Q: A phenylalanine on one of the target's helices sits among the side chains of two nanobody loops. The target is a putative licABCH operon regulator from Peptostreptococcaceae.

Its sequence is: MDTGYVYEDVNVKDFFDRNLYFTDLNCKSKEEVLDFMSDALLKKDIIDEEMKKSYFEREKIATTEIGNMVSMPHGSKGNIKENKIVVGILKEPIDWEYGKVRLVIMLALNNEKILDYEQVFSNIYNKLDTTSKVVNICENKSYEKFIKLF

The starting nanobody is: QVQLVESGGSLVQPGGSLRLSCAASGRTPPNATIGWFRQAPGKEREFVAAIGIFFLTTNYADSAKGRFTLSRDNTKNTVYLQMNSLKPDDTAVYYCAARILYVSGGTKTYIVYWGQGTQVTVSS

Folding the sequences together gives this model.
Amino acid sequence: MDTGYVYEDVNVKDFFDRNLYFTDLNCKSKEEVLDFMSDALLKKDIIDEEMKKSYFEREKIATTEIGNMVSMPHGSKGNIKENKIVVGILKEPIDWEYGKVRLVIMLALNNEKILDYEQVFSNIYNKLDTTSKVVNICENKSYEKFIKLF
Amino acid sequence: QVQLVESGGSLVQPGGSLRLSCAASGRTPPNATIGWFRQAPGKEREFVAAIGIFFLTTNYADSAKGRFTLSRDNTKNTVYLQMNSLKPDDTAVYYCAARILYVSGGTKTYIVYWGQGTQVTVSS
């Protein structure tokens, strides 16, 4: 009989950060987006170089597009010091793998605690499940309005 | 709405191999986990293996570890269960299932879609 540990629901809002919320990004490729947004995490010592490289490696395995012009890049290895989500709104939609993307939600989810990654993803995904919701986010460009969705 | 169609079940000898397929029609949302369950006559349905669509995380029941391998072909929207070293105890109807998690206001809701099942029989 091993209960192990206590699972808690996570408040996704706590993972966003005004200083990791970017608008009008002038990236022309998904590689430029991955580079810019992961560098924002690296500059704050939230991730290491191995984690940064893993965003690119993970994207090659399968697209992180979730529809409605959104992608949700995530890494596959390396160190993450705390749970953070980077938000990037592109000035113009760009080609990703199968469609255009304008809103990028990059995940840096630390597994030092028991984190329900499925719950985090599903919470965000459900807020972005129509193109009109995503367009409103991209046009408002307001961090305050964005985090109130969560 | 997700519809799941299993295929590949048949009669095999002990020690043999079999590959099951689960083809999803319609849109499989990225917040889905697709997996295999099985039910032998007179027993409760039990978990075999699953893969999360977005994070690509695989999980196996103890009875499947080392013998069964889950894989996914994104281009065909199909999940495969490769079963090796089959034993008579593996005889069951194998069901594909898709579990979709919704979270609103901290509350979790699951919707599960089941396939019709495919019979696997391991017998001399």

How do they meet?

A: All the structures and binding outcomes here are computer predictions, not measurements. Numbering runs sequentially along each chain, without an antibody scheme. That residue is the target's Phe121, touched by the binder's Pro30 and Asn31 in CDR1 and Phe54 and Phe55 in CDR2. CDR3 lies along the same helix. Each round is compared with the incumbent, the best design so far.

Q: What happens with the binder mutations Phe55 to Tyr and, in CDR3, Tyr102 to Arg?

A: Predicted binding is weaker, so neither is kept. Phe55 rests against the target's His74, Leu107, Tyr117 and Phe121, and tyrosine loses Leu107. Position 102 only grazes target Asn126 either way. A hydroxyl may suit this largely nonpolar patch poorly, though the two mutations are not separated.

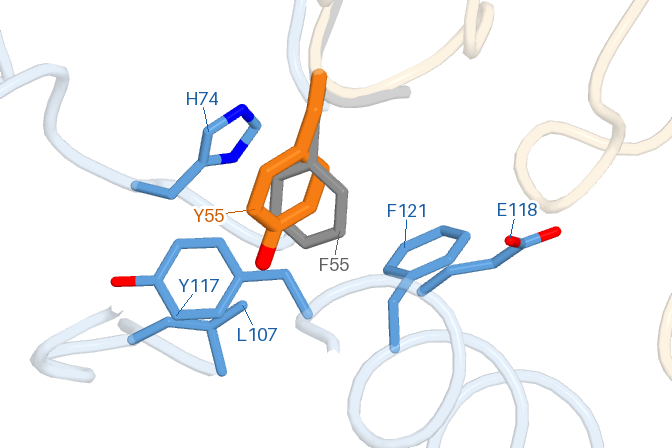
Phe55 to Tyr, with the old side chain gray, the new one orange, and target residues including His74, Leu107, Tyr117 and Phe121 blue. These views use one predicted model apiece and draw its polar contacts as dashes; a bond that most other predictions lack is treated as absent in the text.

Q: What about Phe54 to Trp?

A: It is predicted to be deleterious. Phe54 nestles among the target's Thr64, Ile66, Met72, His74 and Phe121, while its backbone hydrogen-bonds to Arg58. Tryptophan cannot be placed reliably. Its larger ring is plausibly too big for this pocket.

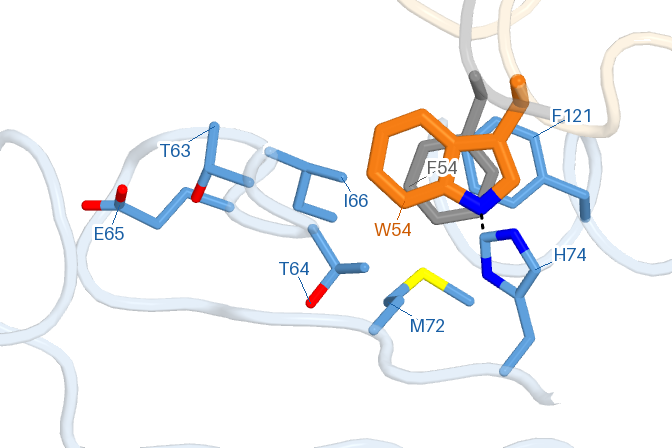
Phe54 to Trp, among target Thr64, Ile66, Met72, His74 and Phe121.

Q: And Thr33 to Glu in CDR1, with Phe54 to Asp?

A: Computed binding goes down sharply, and no dependable pose emerges. Aspartate would put a charge where the ring was, and glutamate replaces a threonine that brushes the target's acidic Glu118. Charge burial and repulsion could both contribute.

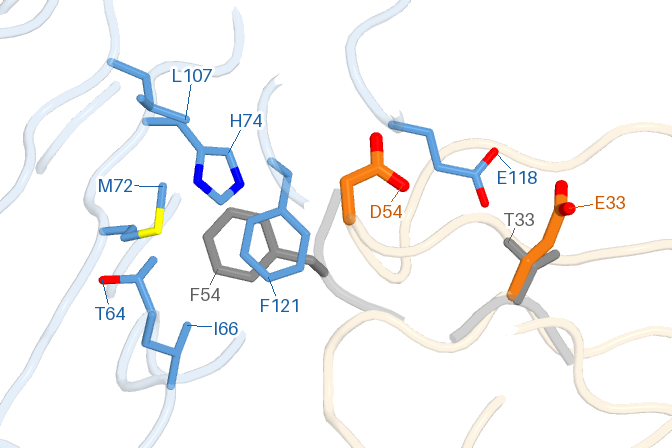
Phe54 to Asp and Thr33 to Glu, laid onto the earlier design's pose, with target Ile66, Met72, Glu118 and Phe121.

Q: How does Asn31 to Tyr fare, with Leu56 to Pro in CDR2?

A: The pair comes out behind in the prediction. Asn31 lies against the target's Phe121, Ser122 and Tyr125, and Leu56 against its Arg58. The new arrangement is uncertain, but tyrosine might crowd the helix, or proline might distort CDR2.

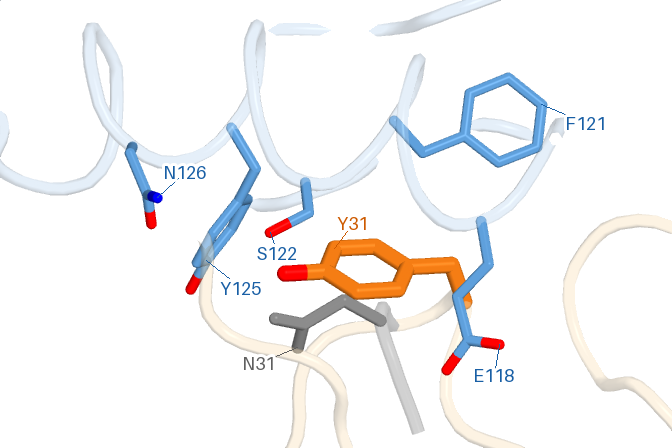
Asn31 to Tyr, beside target Phe121, Ser122 and Tyr125.

Q: What does Lys108 to Arg do in CDR3?

A: It is predicted to be neutral, and the starting design remains the incumbent. Lysine forms a salt bridge with target Asp116 and leans on Gln119. Arginine preserves the bridge, suggesting that either positive side chain serves.

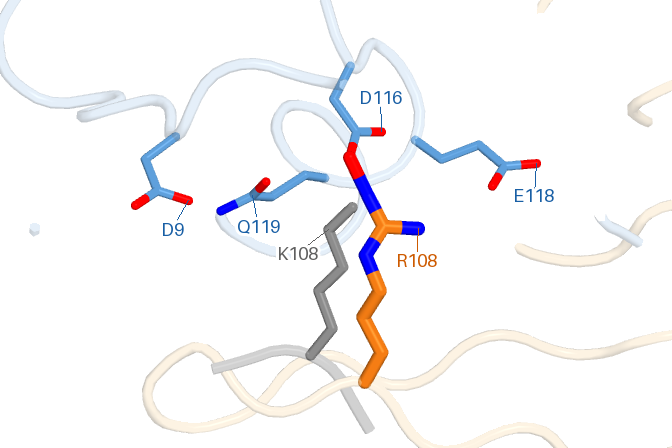
Lys108 to Arg, near target Asp9, Asp116, Glu118 and Gln119.

Q: Suppose Phe54 to Trp comes with Leu101 to Ile in CDR3?

A: Predicted binding is much weaker, with no trustworthy pose. Leu101 normally lies against the target's Glu118 and Ser122, its backbone hydrogen-bonded to that serine. The drop exceeds that for tryptophan alone, so isoleucine, which branches nearer the backbone, may add a cost of its own.

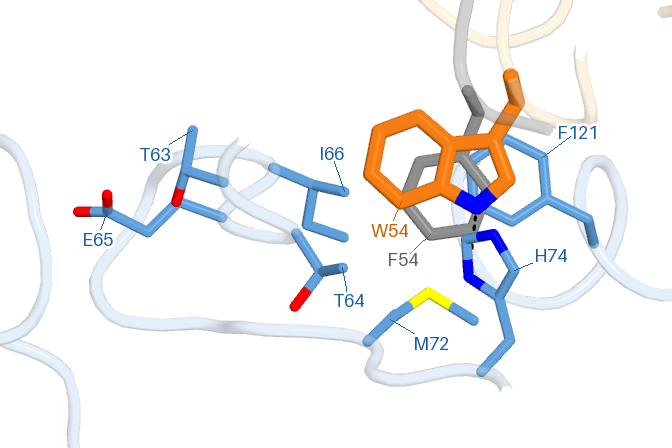
Phe54 to Trp, with target Thr64, Ile66, Met72, His74 and Phe121.

Q: What of Phe54 to Thr with Leu56 to Ile?

A: Computed binding goes down. The new contacts are unresolved, but threonine is probably too small to fill the ring's pocket. Isoleucine could also disturb the contact with target Arg58.

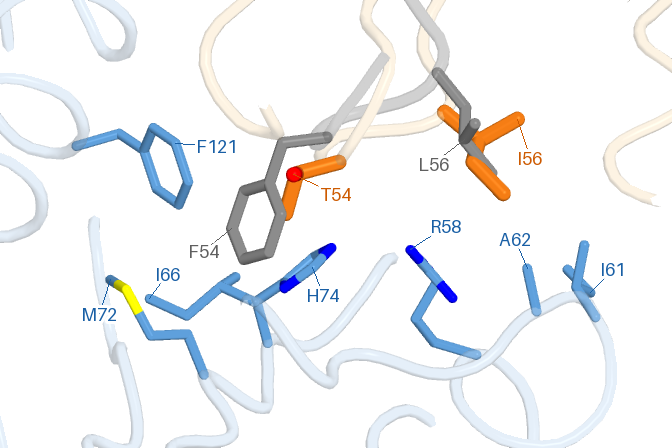
Phe54 to Thr and Leu56 to Ile, near target Arg58, Ile61, Ile66 and Phe121.

Q: And Phe54 to Ser with Leu101 to Lys?

A: This comes out far behind in the prediction, and the binder has no reliable placement. Both mutations swap a hydrophobic side chain for a polar one, which may sacrifice packing in the pocket and along the target helix at once.

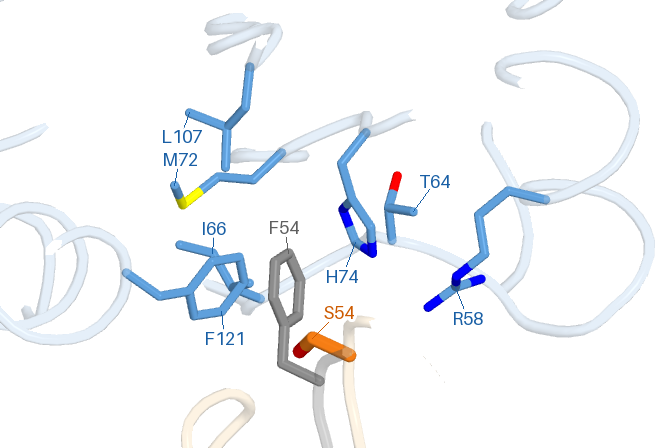
Phe54 to Ser, among target Ile66, Met72, His74 and Phe121.

Q: What follows from Gly106 to Glu in CDR3?

A: Predicted binding is essentially unchanged, so glycine stays. It skims target Asp9, whereas glutamate finds no lasting partner. The binder's Lys108 loses its bridge to target Asp116 and meets Tyr7, suggesting that the bridge is dispensable.

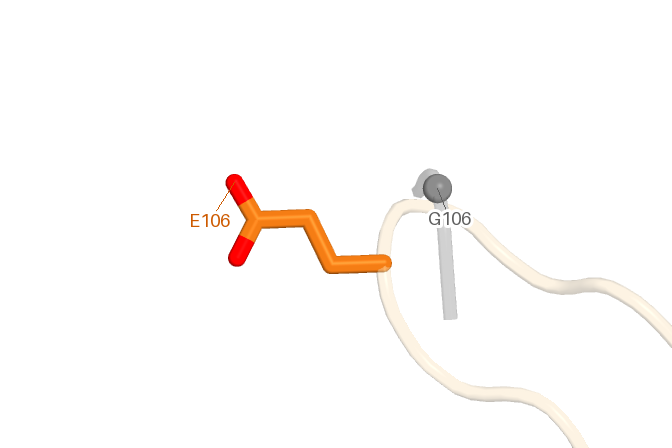
Gly106 to Glu, with no target residue close enough to draw.

Q: How about Phe54 to Leu with Leu56 to Thr?

A: Together they are predicted to be deleterious, and the starting design is still the incumbent. With the pose uncertain, the reasons are conjecture: leucine lacks the flat ring that fits the pocket, and threonine offers target Arg58 less nonpolar surface.

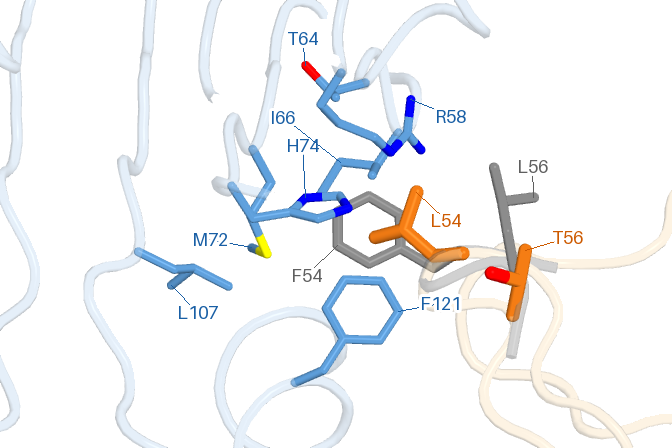
Phe54 to Leu and Leu56 to Thr, with target Arg58, Ile66, Met72 and Phe121.

Q: What does Gly52 to Met do in CDR2?

A: Computed binding goes up, and this becomes the incumbent. Glycine makes no stable contact, while methionine reaches the target's Tyr117 and Glu118, apparently filling vacant space with its flexible chain. Elsewhere, binder Asn31 gains a hydrogen bond to target Ser122, while Val103 leaves target Gln119 and Lys108 loses its bridge to target Asp116.

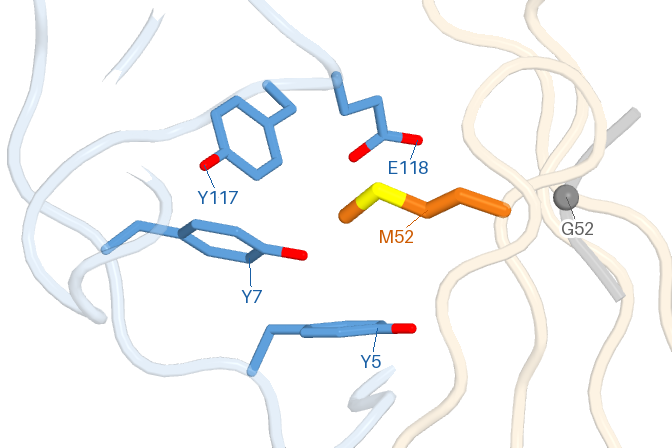
Gly52 to Met, near target Tyr5, Tyr7, Tyr117 and Glu118.

Q: And Ile100 to Tyr with Ile111 to Glu, both in CDR3?

A: The pair comes out ahead in the prediction, and both join Met52 in the incumbent. Neither position touches the target consistently, before or after, and the hydrogen bond from binder Asn31 to target Ser122 disappears. The contacts do not explain this gain.

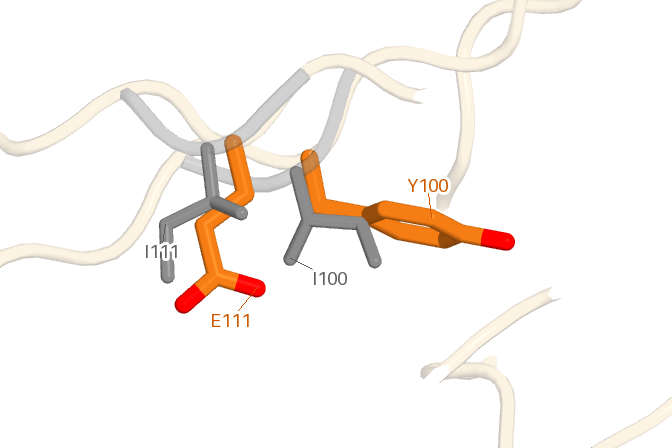
Ile100 to Tyr and Ile111 to Glu, with no target residue near enough to show.

Q: What about Pro30 to Phe, with Asn59 to Gln in CDR2?

A: Predicted binding is weaker. Pro30 fits against the target's Ile66, Phe121 and Tyr125, and phenylalanine loses Tyr125. In the incumbent, Asn59 hydrogen-bonds to the backbone of target Thr3 and rests on Tyr5, but the longer glutamine bonds to the backbone of target Ile114 instead. Either change could be responsible.

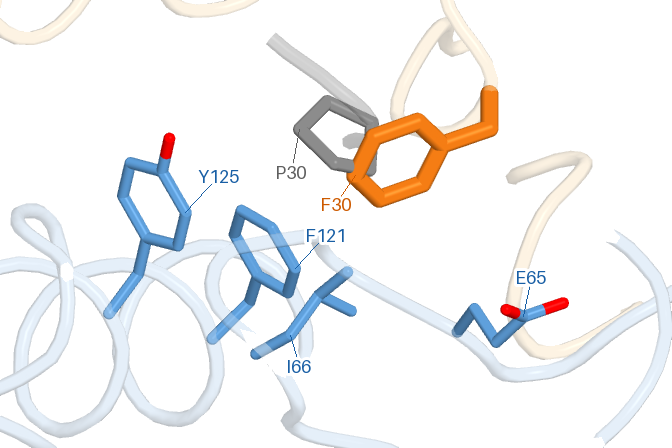
Pro30 to Phe, beside target Glu65, Ile66, Phe121 and Tyr125.

Q: How does Pro30 to Gln do, with Ile51 to Val in CDR2?

A: Computed binding goes down. Glutamine trades proline's nonpolar contacts for a hydrogen bond to the backbone of target Glu65, possibly a poor exchange. Valine just brushes target Tyr5, where isoleucine has no lasting contact, and the neighbouring Met52 loses target Tyr117, so the cost may be shared.

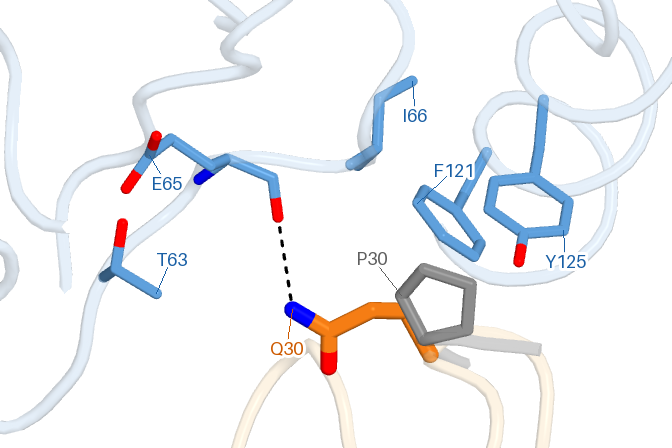
Pro30 to Gln, near target Glu65, Ile66, Phe121 and Tyr125.

Q: What happens with Met52 to Gln and Glu111 to Thr?

A: The combination is predicted to be neutral and is not carried forward. Glutamine only grazes the target's Tyr5, Tyr117 and Glu118, and position 111 stays out of contact. Unless the mutations offset each other, methionine's closer packing is not essential.

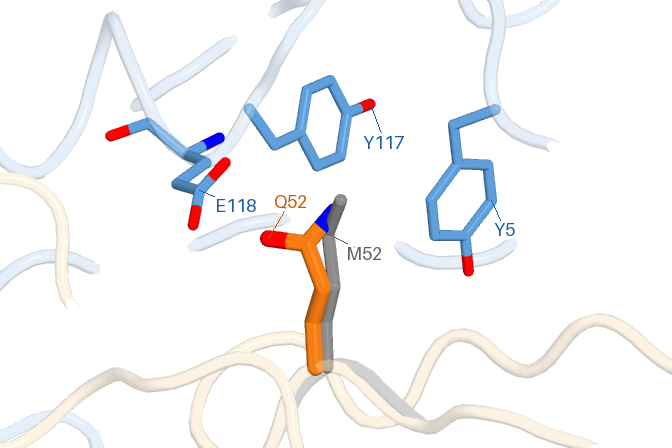
Met52 to Gln, with target Tyr5, Tyr117 and Glu118.

Q: And Asn59 to Met, with Ala98 to Val in CDR3?

A: That design comes out behind in the prediction. Methionine touches the target's Tyr5 and Ile114 but gives up asparagine's hydrogen bond to the Thr3 backbone. Position 98 skims target Met1 either way. The missing bond is a plausible cause, though valine's effect is not isolated.

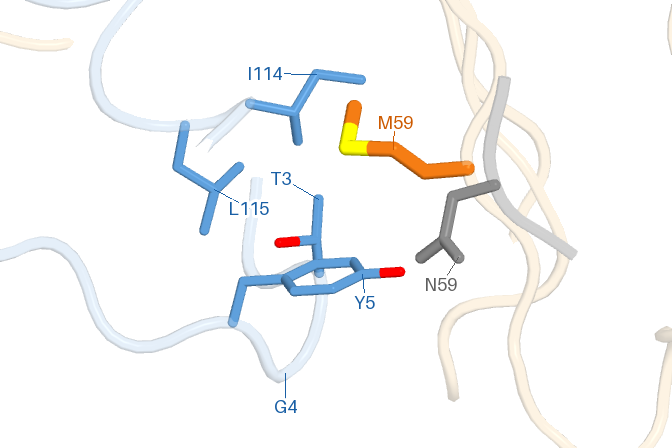
Asn59 to Met, near target Thr3, Tyr5 and Ile114.

Q: What of Thr33 to Glu with Ala98 to Ile?

A: They are predicted to be deleterious. In the incumbent, Thr33 hydrogen-bonds to target Glu118. Glutamate loses that bond, perhaps through repulsion, and isoleucine loses alanine's faint contact with target Met1. The whole pose shifts, taking binder Pro30 off target Tyr125, and binder Phe37 and Arg99 off target Met1.

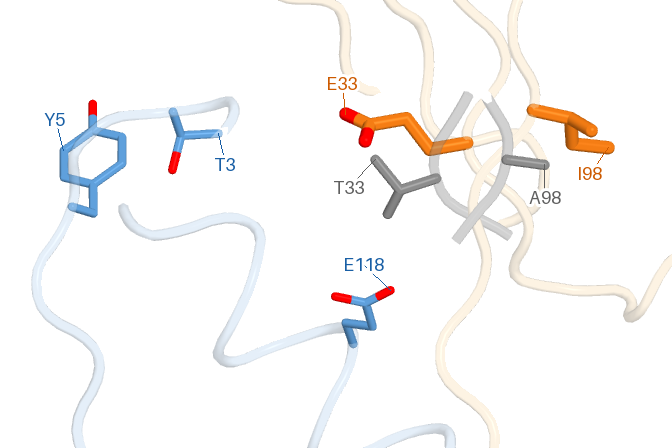
Thr33 to Glu and Ala98 to Ile, with target Thr3, Tyr5 and Glu118.

Q: How about Pro29 to Tyr with Ile34 to Thr, both in CDR1?

A: Predicted binding is stronger, and both enter the incumbent. Neither original residue holds a contact. Tyrosine lies against the target's Phe121 and Tyr125 and hydrogen-bonds to Ser122, while threonine merely brushes target Met1. A ring bearing a hydroxyl seems well suited to this aromatic and polar surface, but the gain belongs to the pair.

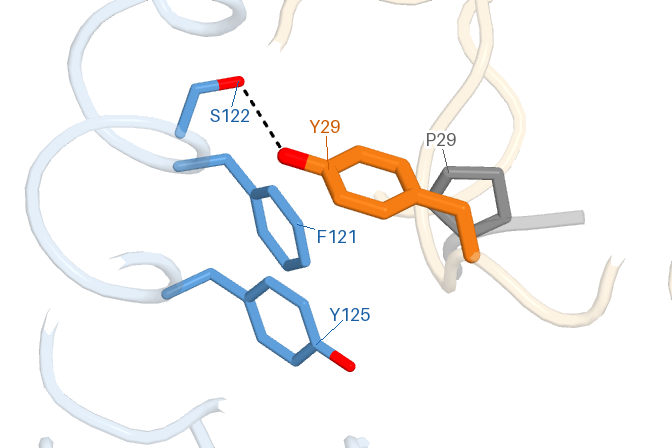
Pro29 to Tyr, beside target Phe121, Ser122 and Tyr125.

Q: Which design is best overall?

A: This incumbent, whose predicted binding is far stronger than the starting design's and whose interface is modelled with confidence. It carries Pro29 to Tyr, Ile34 to Thr, Gly52 to Met, Ile100 to Tyr and Ile111 to Glu.

Its sequence is: QVQLVESGGSLVQPGGSLRLSCAASGRTYPNATTGWFRQAPGKEREFVAAIMIFFLTTNYADSAKGRFTLSRDNTKNTVYLQMNSLKPDDTAVYYCAARYLYVSGGTKTYEVYWGQGTQVTVSS

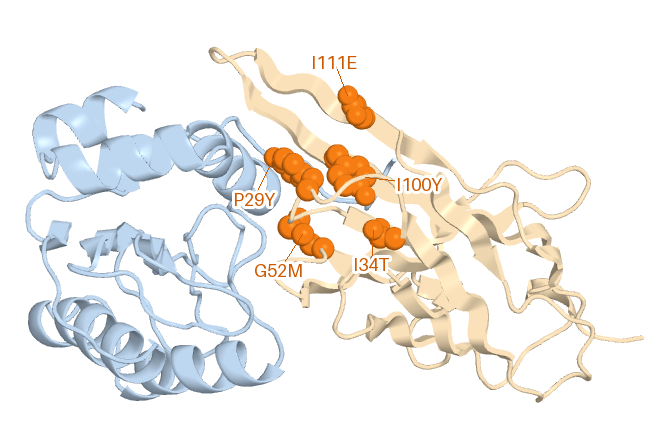
The whole final complex, with the target pale blue, the binder pale orange, and side chains that differ from the start as orange spheres.

Q: So what does this target want from a binder?

A: The predictions favor closely fitted rings around target Phe121: the binder's Phe54 in the pocket lined by Ile66, Met72 and His74, its Phe55 reaching Leu107, and its Tyr29 and Pro30 against Tyr125. They also favor methionine over glycine at binder position 52, where glutamine may serve too.

Around that core, the favored design keeps leucine at 56 and 101 for packing, Asn59 for a hydrogen bond to the target's backbone, and Arg99 and Lys108 for salt bridges to target Glu118 and Asp9, respectively. Tyr100 and Glu111 are favored as a pair for no visible reason.

Above all, the predictions argue against replacing Phe54, since every variant with a larger, smaller or charged residue there falls behind. Less firmly, because the evidence comes from paired mutations, they disfavor an acid at binder position 33 facing target Glu118, a hydroxyl on Phe55, and replacing the binder's Pro30, Leu56, Asn59 or Leu101.